# Stepwise redesign of a helical minibinder against a DUF1844 domain-containing protein

## The starting design and how it sits

The target was a DUF1844 domain-containing protein, possibly only one domain of the full chain. The binder was a minibinder of 90 residues. Every structure here is a computed model, and whether a swap helped or hurt binding was likewise predicted by computation, never tested by measurement.

Target sequence: MKPNDDAAMSGEPEQTPERPTPAFGTLLPMRDLAFSMLSLLIETAAGNLHSEAPPRDAAPDLREARCAIDAANALLASVKPILENEATLAIEGMLTQLQIEYVRSLSKTR

Starting binder sequence: GPRTPAQLARDDRKYDFYAPLPRLHLKHAAGSKSPEYFRGVVAHVRARLHQLRRRYSQSPRVQREARLFLRELRRIQRRAERRFARAAAA

A model of the two together, with the target as the first chain:
């Protein structure tokens, strides 16, 4: 019998696992808030590019992915001074790869 | 049907692309002064890892790497919770 961390293989956790616990009404340091926003934008872009389901209509997924990538790049440019260099470089690399994947996906739908 | 070696290689590359972000977020959150924020990030990272394990369930490498990541997560969480407990007692 293999160990389970917190869920059975036949059942997925309820929807709570994909949401960070937001601290609405609580003043987060910008380092924490910016990191969470960047993380969510990157996850959104990736989810709209890398679906395991059969290919979806490209326009809704690719438009969402592009928007998320663009927003993440703009946010990163604004918050770089308050992030650690290692984190900035990792996020830049992820966004560059997402842009490459976006362009490749766009070419497949044409 | 069982995956071919080429399909397994693609699964491994996709995991290598996706796993670094939750790991980075967890390490960042471990330094937060907010236990509630950190615990929310832990829950999110656990959920993301479960999704990756299910999506790439046929890759032995992904299963091994995800187990190692979950062990790392537990160590990080335990260290952070001790720090929070010490701060609360002071």
């Amino acid at each position: 019998m293999k160990p389970n961390d917190d869920a059975a293989m036949s059942g997925e956790p309820e929807q709570t696992p994909e949401r960070p616990t937001p601290a609405f009404g609580t003043l987060l340091p910008m380092r924490d808030l910016a990191f969470s926003m960047l993380s969510l934008l990157i996850e959104t872009a990736a989810g709209n590019l890398h679906s395991e389901a059969p290919p979806r209509d490209a326009a809704p997924d690719l438009r969402e992915a592009r928007c998320a990538i663009d927003a993440a790049n703009a946010l990163l440019a604004s918050v770089k001074p308050i992030l650690e260099n290692e984190a900035t470089l990792a996020i830049e690399g992820m966004l560059t790869q997402l842009q490459i994947e976006y362009v490749r996906s766009l070419s497949k739908t044409r | 049907g069982p995956r071919t070696p080429a399909q397994l290689a693609r699964d491994d590359r996709k995991y290598d692309f996706y796993a670094p972000l939750p790991r980075l977020h967890l390490k960042h959150a471990a330094g937060s002064k907010s236990p509630e924020y950190f615990r929310g990030v832990v829950a999110h990272v656990r959920a993301r890892l479960h999704q990756l394990r299910r999506r790439y369930s046929q890759s032995p490498r992904v299963q091994r790497e995800a187990r190692l990541f979950l062990r790392e997560l537990r160590r990080i969480q335990r260290r952070a919770e001790r720090r929070f407990a010490r701060a609360a007692a002071a």

In the model, the binder's helix 1 lay along a greasy strip of the target and supplied most of the contacts. Phe17 packed against the target's His50, Gln97 and Leu98, Leu21 against Ser39, Ile42, Glu43 and Met94, and Leu24 against Phe35. Tyr18 covered Ala46 and His50. Polar contacts ringed this strip: binder Lys14 formed a salt bridge with Glu52, His25 hydrogen-bonded to Ser36 and Ser39, and His28 and Ser32 both reached Asp32. From helix 2, Tyr37 met Leu28, Asp32 and Ser36, His44 met Pro20 and Glu43, Ala47 met Pro17, and Arg55 lay against Glu52.

Each step below altered the best design so far. A variant replaced it only by coming out ahead in the prediction.

## Step 1: R46K

The first swap, R46K, was on the binder's helix 2. It came out level in the prediction, and the starting design was retained. Arg46 had made only slight contact with the target's Asp6, and Lys46 settled on nothing. Both side chains are positively charged, so little of consequence probably changed.

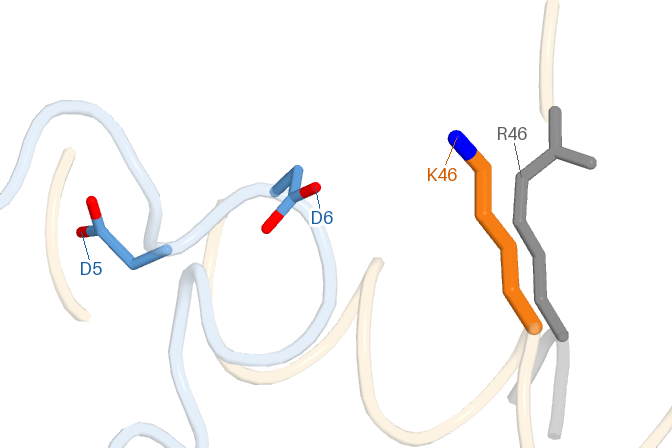
R46K, with the old side chain in gray, the new one in orange and the target's Asp5 and Asp6 in blue. Here and below, any dashes link polar atoms that lie close in one sampled model; the text follows the consensus of the predictions, so the two can differ.

## Step 2: R74I

On helix 3, R74I replaced a charged side chain with a greasy one. The prediction put it level with the best design so far, which stayed in place. Neither Arg74 nor Ile74 held a steady contact with the target, which may be why so large a chemical change mattered so little, although the modelled pose did shift.

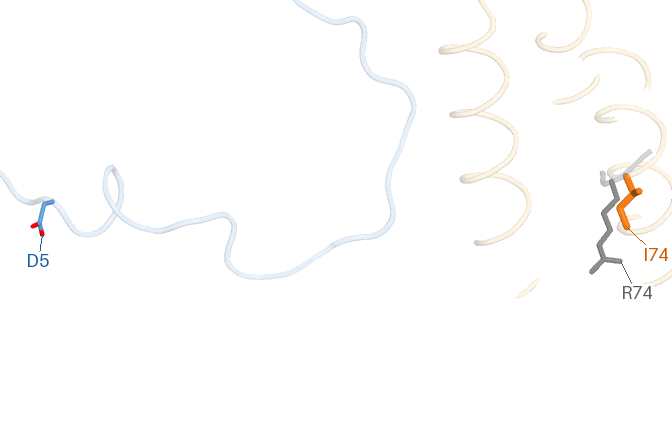
R74I, shown with the target's Asp5.

## Step 3: H25F, Y37F, R46N and R55H

Four swaps were made together: H25F on helix 1, and Y37F, R46N and R55H on helix 2. The variant came out behind in the prediction and was dropped. Phe25 still packed on the target's Phe35, Ser36 and Ser39 but lost the hydrogen bonds to both serines. Phe37 likewise kept Leu28 and Asp32 while losing its bonds to Ser36 and the backbone of Asp32. Asn46 gave up a slight touch on Asp6, whereas His55 gained a hydrogen bond to the backbone of Glu52 and packing on Ala53 and Pro54. The lost polar groups at 25 and 37 are a plausible cause, but the swaps were not separated.

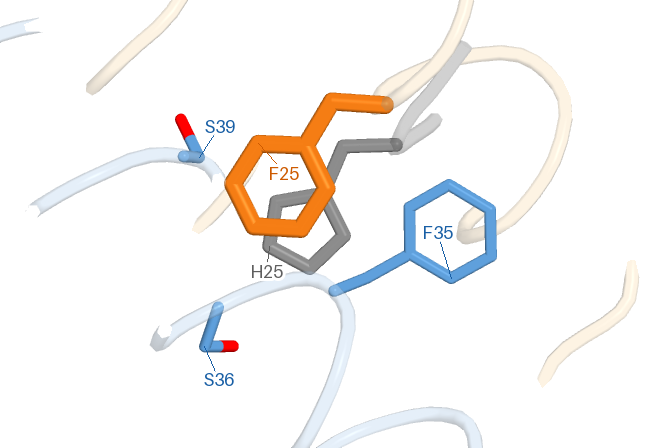
H25F, shown with the target's Phe35, Ser36 and Ser39.

## Step 4: K14H, L21I, Y37E and R54K

This step combined K14H and L21I on helix 1 with Y37E and R54K on helix 2. In the prediction it fell far behind, so the best design so far was unchanged. The variant could not be placed reliably on the target, and its new contacts cannot be read. At stake were Lys14's salt bridge with Glu52, Leu21's packing and Tyr37's bonds to Asp32 and Ser36; Arg54 had no steady contact. Glu37 would bring negative charge towards the target's Asp32, which may have contributed.

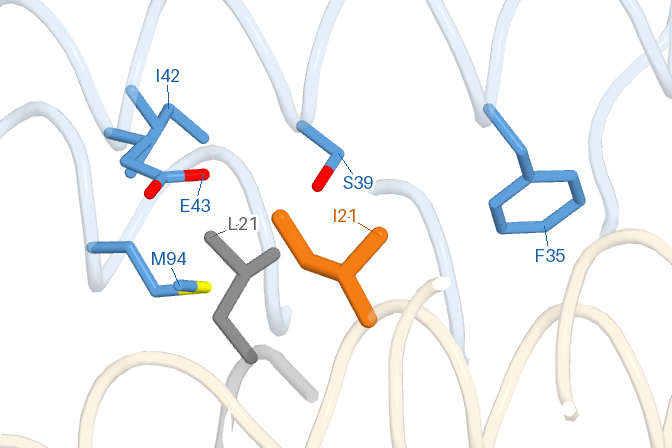
L21I, shown with the target's Phe35, Ser39, Ile42, Glu43 and Met94.

## Step 5: L24Y and Y37K

L24Y on helix 1 was paired with Y37K on helix 2. The pair came out far behind in the prediction and was not kept. Again the model gave no dependable placement. Leu24 had packed on the target's Phe35, and Tyr37 had packed on Leu28 and Asp32 as well as hydrogen-bonding. Lysine's charge is opposite to that of Asp32, so attraction alone was apparently not enough to make up for the rest, though the two swaps cannot be told apart.

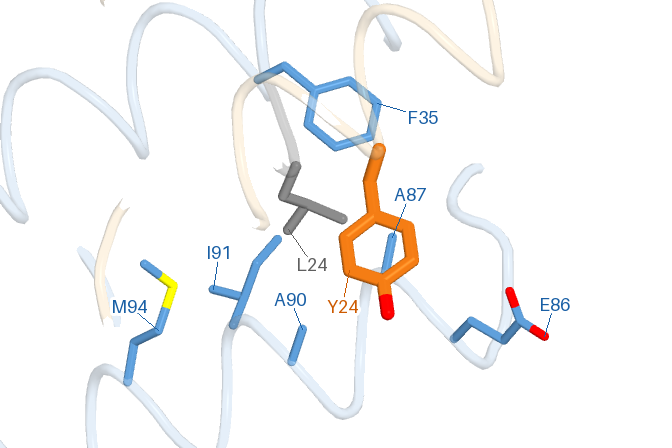
L24Y, shown with the target's Phe35, Glu86, Ala87, Ala90, Ile91 and Met94.

## Step 6: Y37P

Here Y37P, on helix 2, was made alone. It came out behind in the prediction, and the best design so far stood. Pro37 packed on the target's Pro29 in place of Leu28 and Asp32, and the hydrogen bonds to Ser36 and the Asp32 backbone disappeared. Proline's side chain cannot form such bonds, which probably accounts for part of the loss. The pose also shifted: Phe17 exchanged His50 for Met94, Leu21 exchanged Ile42 for Phe35 and Ile91, and His25 lost its bond to Ser36.

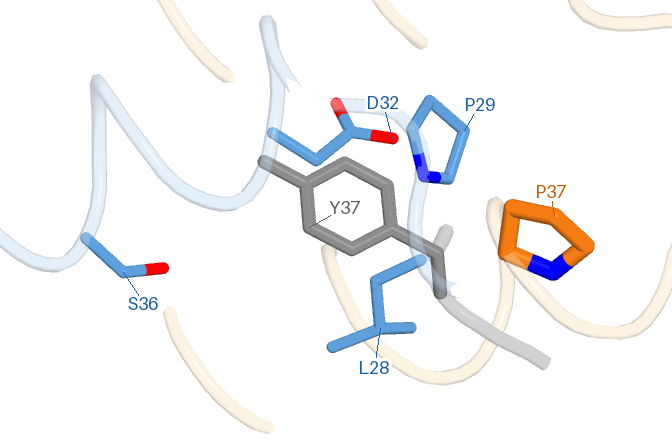
Y37P, shown with the target's Leu28, Pro29, Asp32 and Ser36.

## Step 7: Q51A

Q51A shortened a polar side chain on helix 2. The prediction showed no real difference, and the swap was not carried forward. Neither Gln51 nor Ala51 had a steady partner on the target, which fits that result. Nearby, the binder's Arg48 gained a modelled salt bridge with the target's Glu43, but this brought no visible advantage.

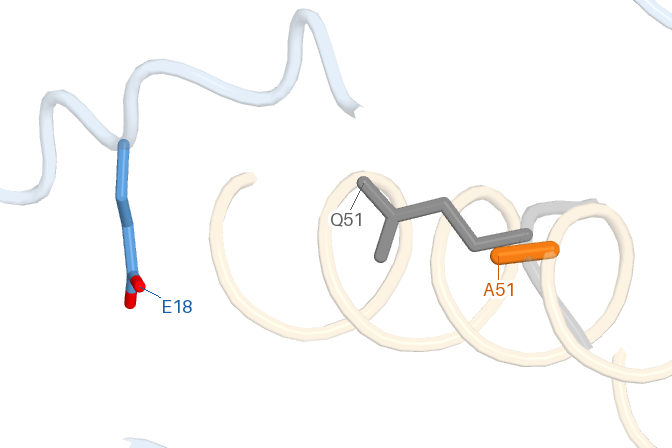
Q51A, shown with the target's Glu18.

## Step 8: F17Y and L21V

Two greasy positions on helix 1 changed together, through F17Y and L21V. The result was behind in the prediction, and the best design so far remained. Tyr17 kept the target's His50 and Gln97, gained a hydrogen bond to the backbone of Gln97, and traded Leu98 for Glu101. Val21 lost Met94. As the pose shifted, Tyr18 lost His50, His25 lost its bond to Ser39, and Arg55 lost Glu52. Valine's smaller side chain covers less greasy surface, a likely but unisolated factor.

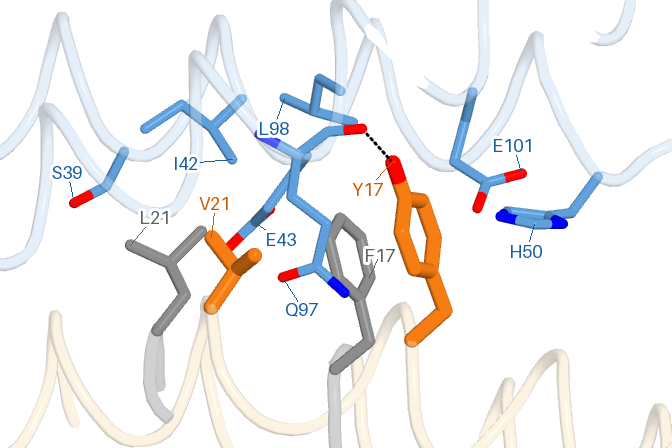
F17Y and L21V, shown with the target's Ser39, Ile42, Glu43, His50, Gln97, Leu98 and Glu101.

## Step 9: Y18Q

Y18Q, a single swap on helix 1, replaced an aromatic side chain with a smaller polar one. It came out ahead in the prediction and became the best design so far. The contacts do not explain this. Tyr18 had packed on the target's Ala46 and His50 and hydrogen-bonded to His50, whereas Gln18 only grazed the two. The pose shifted, and the one listed gain was binder Val41 packing on the target's Pro20.

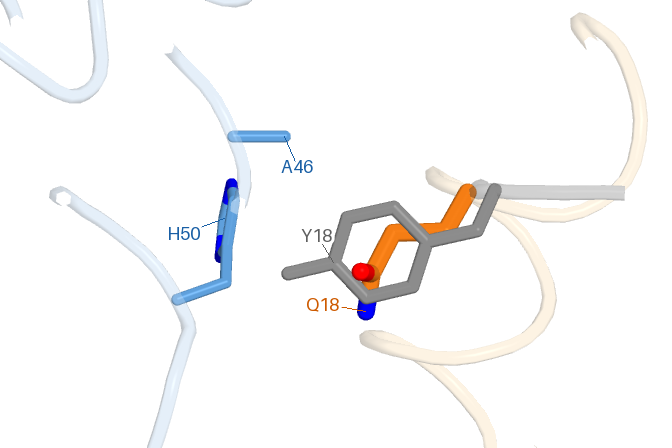
Y18Q, shown with the target's Ala46 and His50.

## Step 10: R3K, K14Y, L21V and S32N

Building on Gln18, this step joined R3K in the leading loop, K14Y and L21V on helix 1, and S32N in the loop after it. The variant dropped far behind in the prediction and was set aside. Position 3 had no steady contact before or after. Tyr14 packed on the target's His50, where Lys14 had lightly touched His50 and Glu52. Val21 lost Glu43, and Asn32 lost Ser32's hydrogen bond to Asp32. With the shifted pose, Phe17 lost His50, Val41 lost Pro20, and Arg10 came near the target's Lys108, while Gln18 packed on Ala46. Losing a positive charge near Glu52 may have hurt, but four swaps share the result.

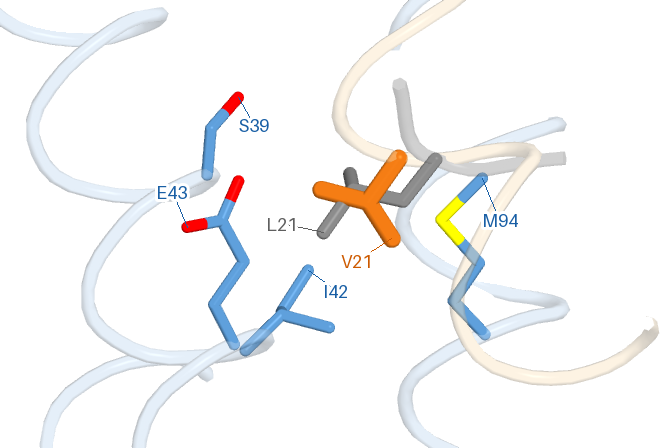
L21V, shown with the target's Ser39, Ile42, Glu43 and Met94.

## Step 11: P22Y and R48K

P22Y on helix 1 and R48K on helix 2 were introduced together. The pair came out far ahead in the prediction, and both swaps were carried forward. Pro22 had touched nothing steadily, while Tyr22 packed on the target's Glu43. Lys48 formed a salt bridge with that same glutamate, which Arg48 had only brushed. Elsewhere, Lys14 gained a hydrogen bond to the backbone of His50, and Phe17 gained Ile42 and Ala46. Positive charge suits Glu43, but Arg48 already carried one, and the swaps were not tested apart.

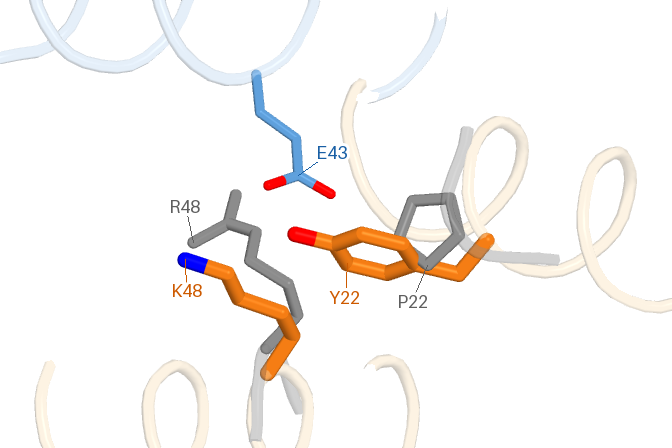
R48K and P22Y, shown with the target's Glu43.

## Step 12: P20M, Y22R, H28K and R55H

Three helix 1 swaps, P20M, Y22R and H28K, were joined by R55H on helix 2. Together they came out far behind in the prediction, leaving the best design so far in place. No reliable placement emerged. Beforehand, Pro20 had grazed the target's Met94, Tyr22 had packed on Glu43, His28 had packed on Arg31, Asp32 and Phe35 and bonded to Asp32, and Arg55 had held a salt bridge with Asp57. Lys28 would add positive charge near the target's Arg31, one possible source of trouble among four.

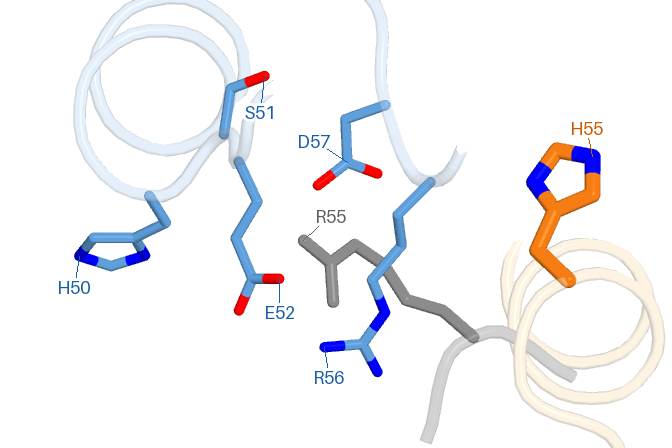
R55H, laid onto the earlier design's pose, with the target's His50, Ser51, Glu52, Arg56 and Asp57.

## Step 13: K14R, Y22I, L24V and S34G

The next set was K14R, Y22I and L24V on helix 1, with S34G in the following loop. It finished far behind in the prediction and was discarded. Arg14 kept its packing on the target's His50 but lost Lys14's salt bridge with Glu52 and bond to the His50 backbone. Ile22 no longer met Glu43, Val24 lost Ile91, and position 34 had no steady contact either way. The pose shifted, costing Arg3 its salt bridge with Glu52, while Lys27, His28 and Ser32 made new contacts with Glu86 or Arg31. Isoleucine has no polar group to offer Glu43, which may be part of the cause.

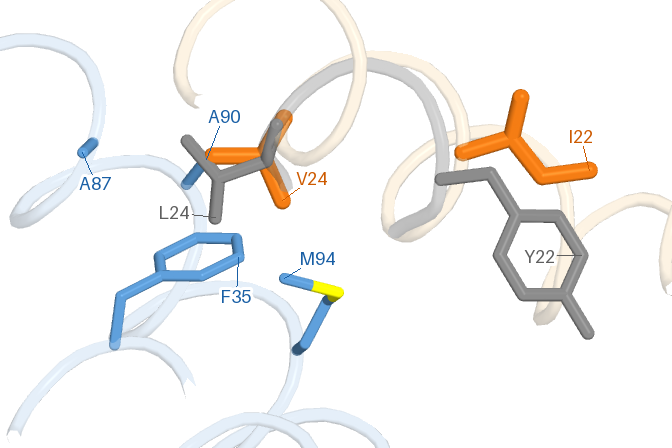
L24V and Y22I, with the old binder laid onto the new pose and the target's Phe35, Ala87, Ala90 and Met94.

## Step 14: R3G

R3G removed a whole side chain from the leading loop, with no other swap. It came out behind in the prediction, and Arg3 was retained. Arg3 had formed a salt bridge with the target's Glu52, despite lying close to the like-charged Arg56; Gly3 touched nothing. Lys14's salt bridge with Glu52 and Arg55's with Asp57 also vanished, while His44 packed on Arg19 and Pro20 and Arg55 bonded to the Glu52 backbone. The loss of charge pairing is the likeliest reason.

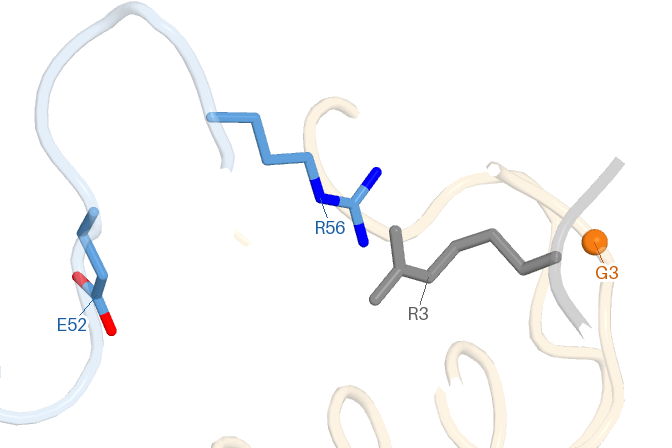
R3G, shown with the target's Glu52 and Arg56.

## Step 15: F17N and L21K

F17N and L21K put polar side chains at two greasy positions on helix 1. The variant landed far behind in the prediction and went no further. Phe17 had packed on the target's Ile42, Ala46, His50, Met94, Gln97 and Leu98; Asn17 only grazed His50. Lys21 kept Met94 and met Glu43 but lost Ser39 and Ile42. Arg3 also lost Glu52 as the pose shifted, while Leu24 gained Met94. Polar groups are poorly suited to a greasy surface, which fits the size of the drop without dividing the blame.

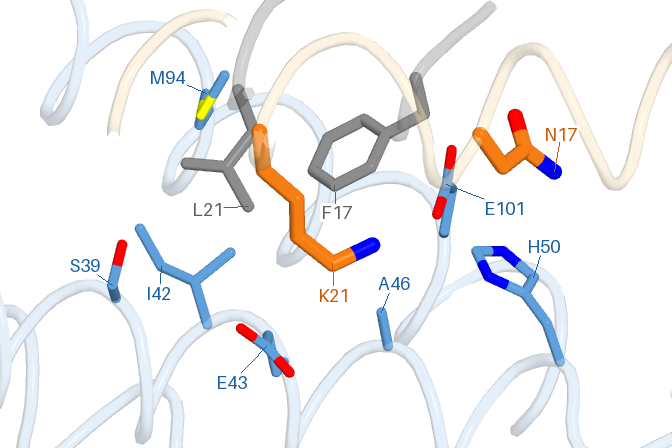
F17N and L21K, shown with the target's Ser39, Ile42, Glu43, Ala46, His50, Met94 and Glu101.

## Step 16: K14G and Y37F

K14G on helix 1 was combined with Y37F on helix 2. This came out behind in the prediction, so neither swap was kept. Gly14 retained only a faint touch on the target's His50, losing the salt bridge with Glu52. Phe37 again held Leu28 and Asp32 without the hydrogen bonds to Ser36 and the Asp32 backbone. Binder Asp11 lost its salt bridge with Arg56 too. Both swaps removed polar or charged partners, a probable cause that cannot be split between them.

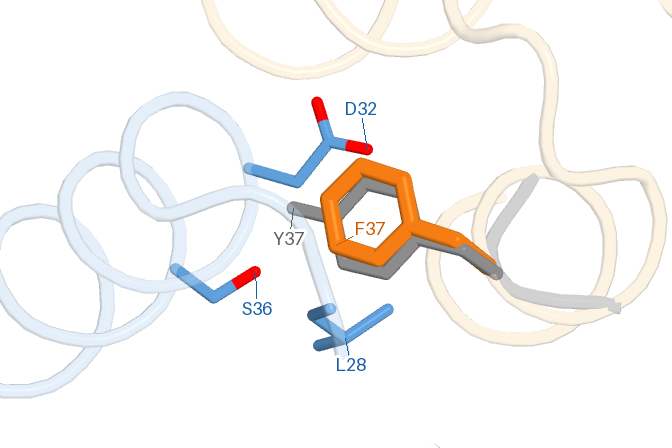
Y37F, with the old binder laid onto the new pose and the target's Leu28, Asp32 and Ser36.

## Step 17: L24W and H25S

Neighbouring helix 1 positions changed here, through L24W and H25S. The outcome was far behind in the prediction, and the best design so far held. Trp24 kept the target's Ala90 but gave up Phe35, Ala87 and Ile91 for Glu86 and Met94. Ser25 bonded to Arg19, abandoning Phe35, Ser36 and Ser39. The pose shifted, and the salt bridges of Arg3 with Glu52 and Asp11 with Arg56 were lost. Tryptophan's bulk may not fit where leucine did, though H25S could be equally responsible.

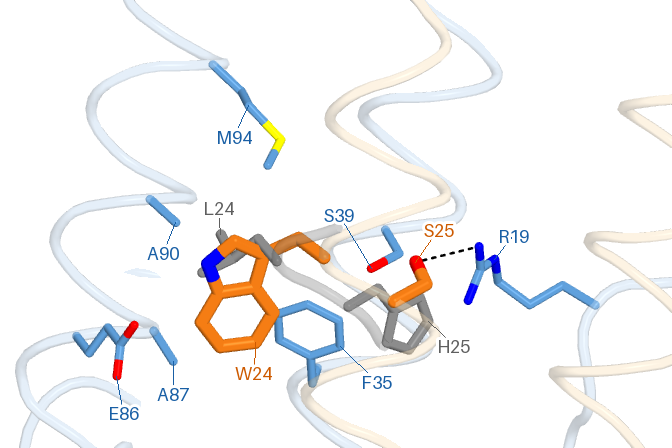
L24W and H25S, shown with the target's Arg19, Phe35, Ser39, Glu86, Ala87, Ala90 and Met94.

## Step 18: K14R, P20K, I76T and Q77E

K14R and P20K on helix 1 were made alongside I76T and Q77E on helix 3. The set came out ahead in the prediction, and all four swaps were carried forward. Arg14 reproduced Lys14's contacts: packing on the target's His50, a bond to its backbone and a salt bridge with Glu52. Lys20 packed on Met94, which Pro20 had only grazed, and Tyr22 gained a hydrogen bond to Glu43. Positions 76 and 77 had no steady contact. Lysine's long carbon chain can cover a greasy methionine, a possible but unisolated benefit, since Phe17 lost His50 and Arg3 and Arg55 lost packing on Arg56.

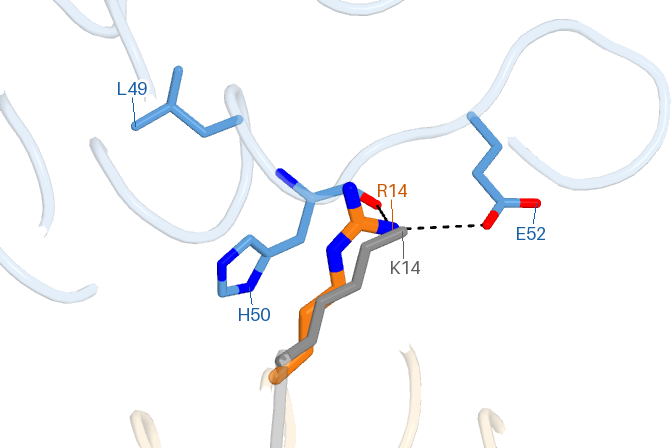
K14R, shown with the target's Leu49, His50 and Glu52.

## Step 19: R10Q and H44D

R10Q on helix 1 was paired with H44D on helix 2. The two came out level in the prediction, and the best design so far was kept. Gln10 grazed the target's Glu52 just as Arg10 had. Asp44 only brushed Arg19, whereas His44 had packed on it and hydrogen-bonded to both Arg19 and Glu43. Those bonds may therefore add little to predicted binding, unless R10Q masked a loss.

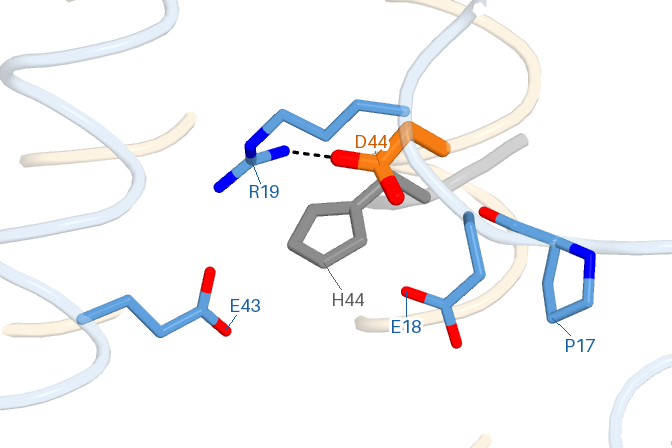
H44D, shown with the target's Pro17, Glu18, Arg19 and Glu43.

## The final design

The overall best was the design from the step that added K14R, P20K, I76T and Q77E, on top of Y18Q, P22Y and R48K. It came out far ahead of the starting design in the prediction, with a confidently modelled interface.

Final binder sequence: GPRTPAQLARDDRRYDFQAKLYRLHLKHAAGSKSPEYFRGVVAHVRAKLHQLRRRYSQSPRVQREARLFLRELRRTERRAERRFARAAAA

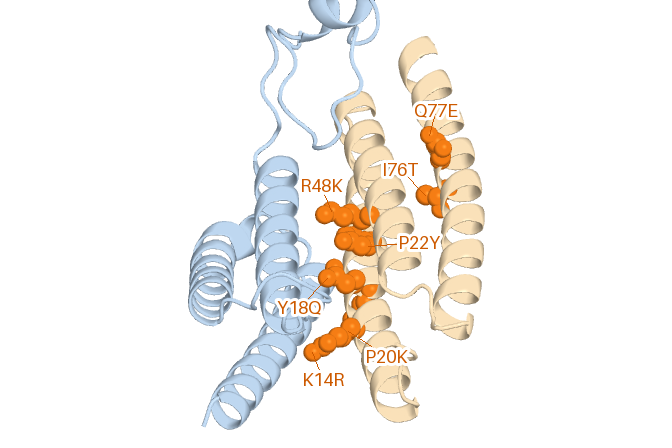
The whole final complex, with the target in pale blue, the binder in pale orange and the side chains that differ from the start as orange spheres.

## What this target wants from a binder

The predictions favor a greasy core on helix 1. Phe17, Leu21 and Leu24 covered the target's Phe35, Ile42, Ala46, Ala90, Met94 and Leu98, and every replacement tried there sat in a variant that came out behind. None was tested alone, so the share of each is uncertain, but polar side chains and changes of size are best avoided.

Around that core, the target favors matched polar partners. Tyr37 should keep both its ring and its hydroxyl near Asp32 and Ser36: proline alone came out behind, as did sets containing phenylalanine, glutamate or lysine. His25, with its bonds to Ser36 and Ser39, His28 and Ser32, with theirs to Asp32, and Arg55, with its salt bridge to Asp57, also look worth keeping, on grouped evidence only.

Near Glu52, positive charge is favored. Removing Arg3 alone cost predicted binding, and position 14 suits lysine or arginine, although arginine appeared in both a losing and a winning set. Tyr22 near Glu43 and Lys20 near Met94 belong to winning combinations, without proof of their separate worth.

Contact alone is a poor guide. Gln18 was predicted to be better than a tyrosine that touched more, and positions 46, 51 and 74 each tolerated a single swap with little predicted effect. Such sites leave room for other aims, while the greasy core and its charged rim call for caution.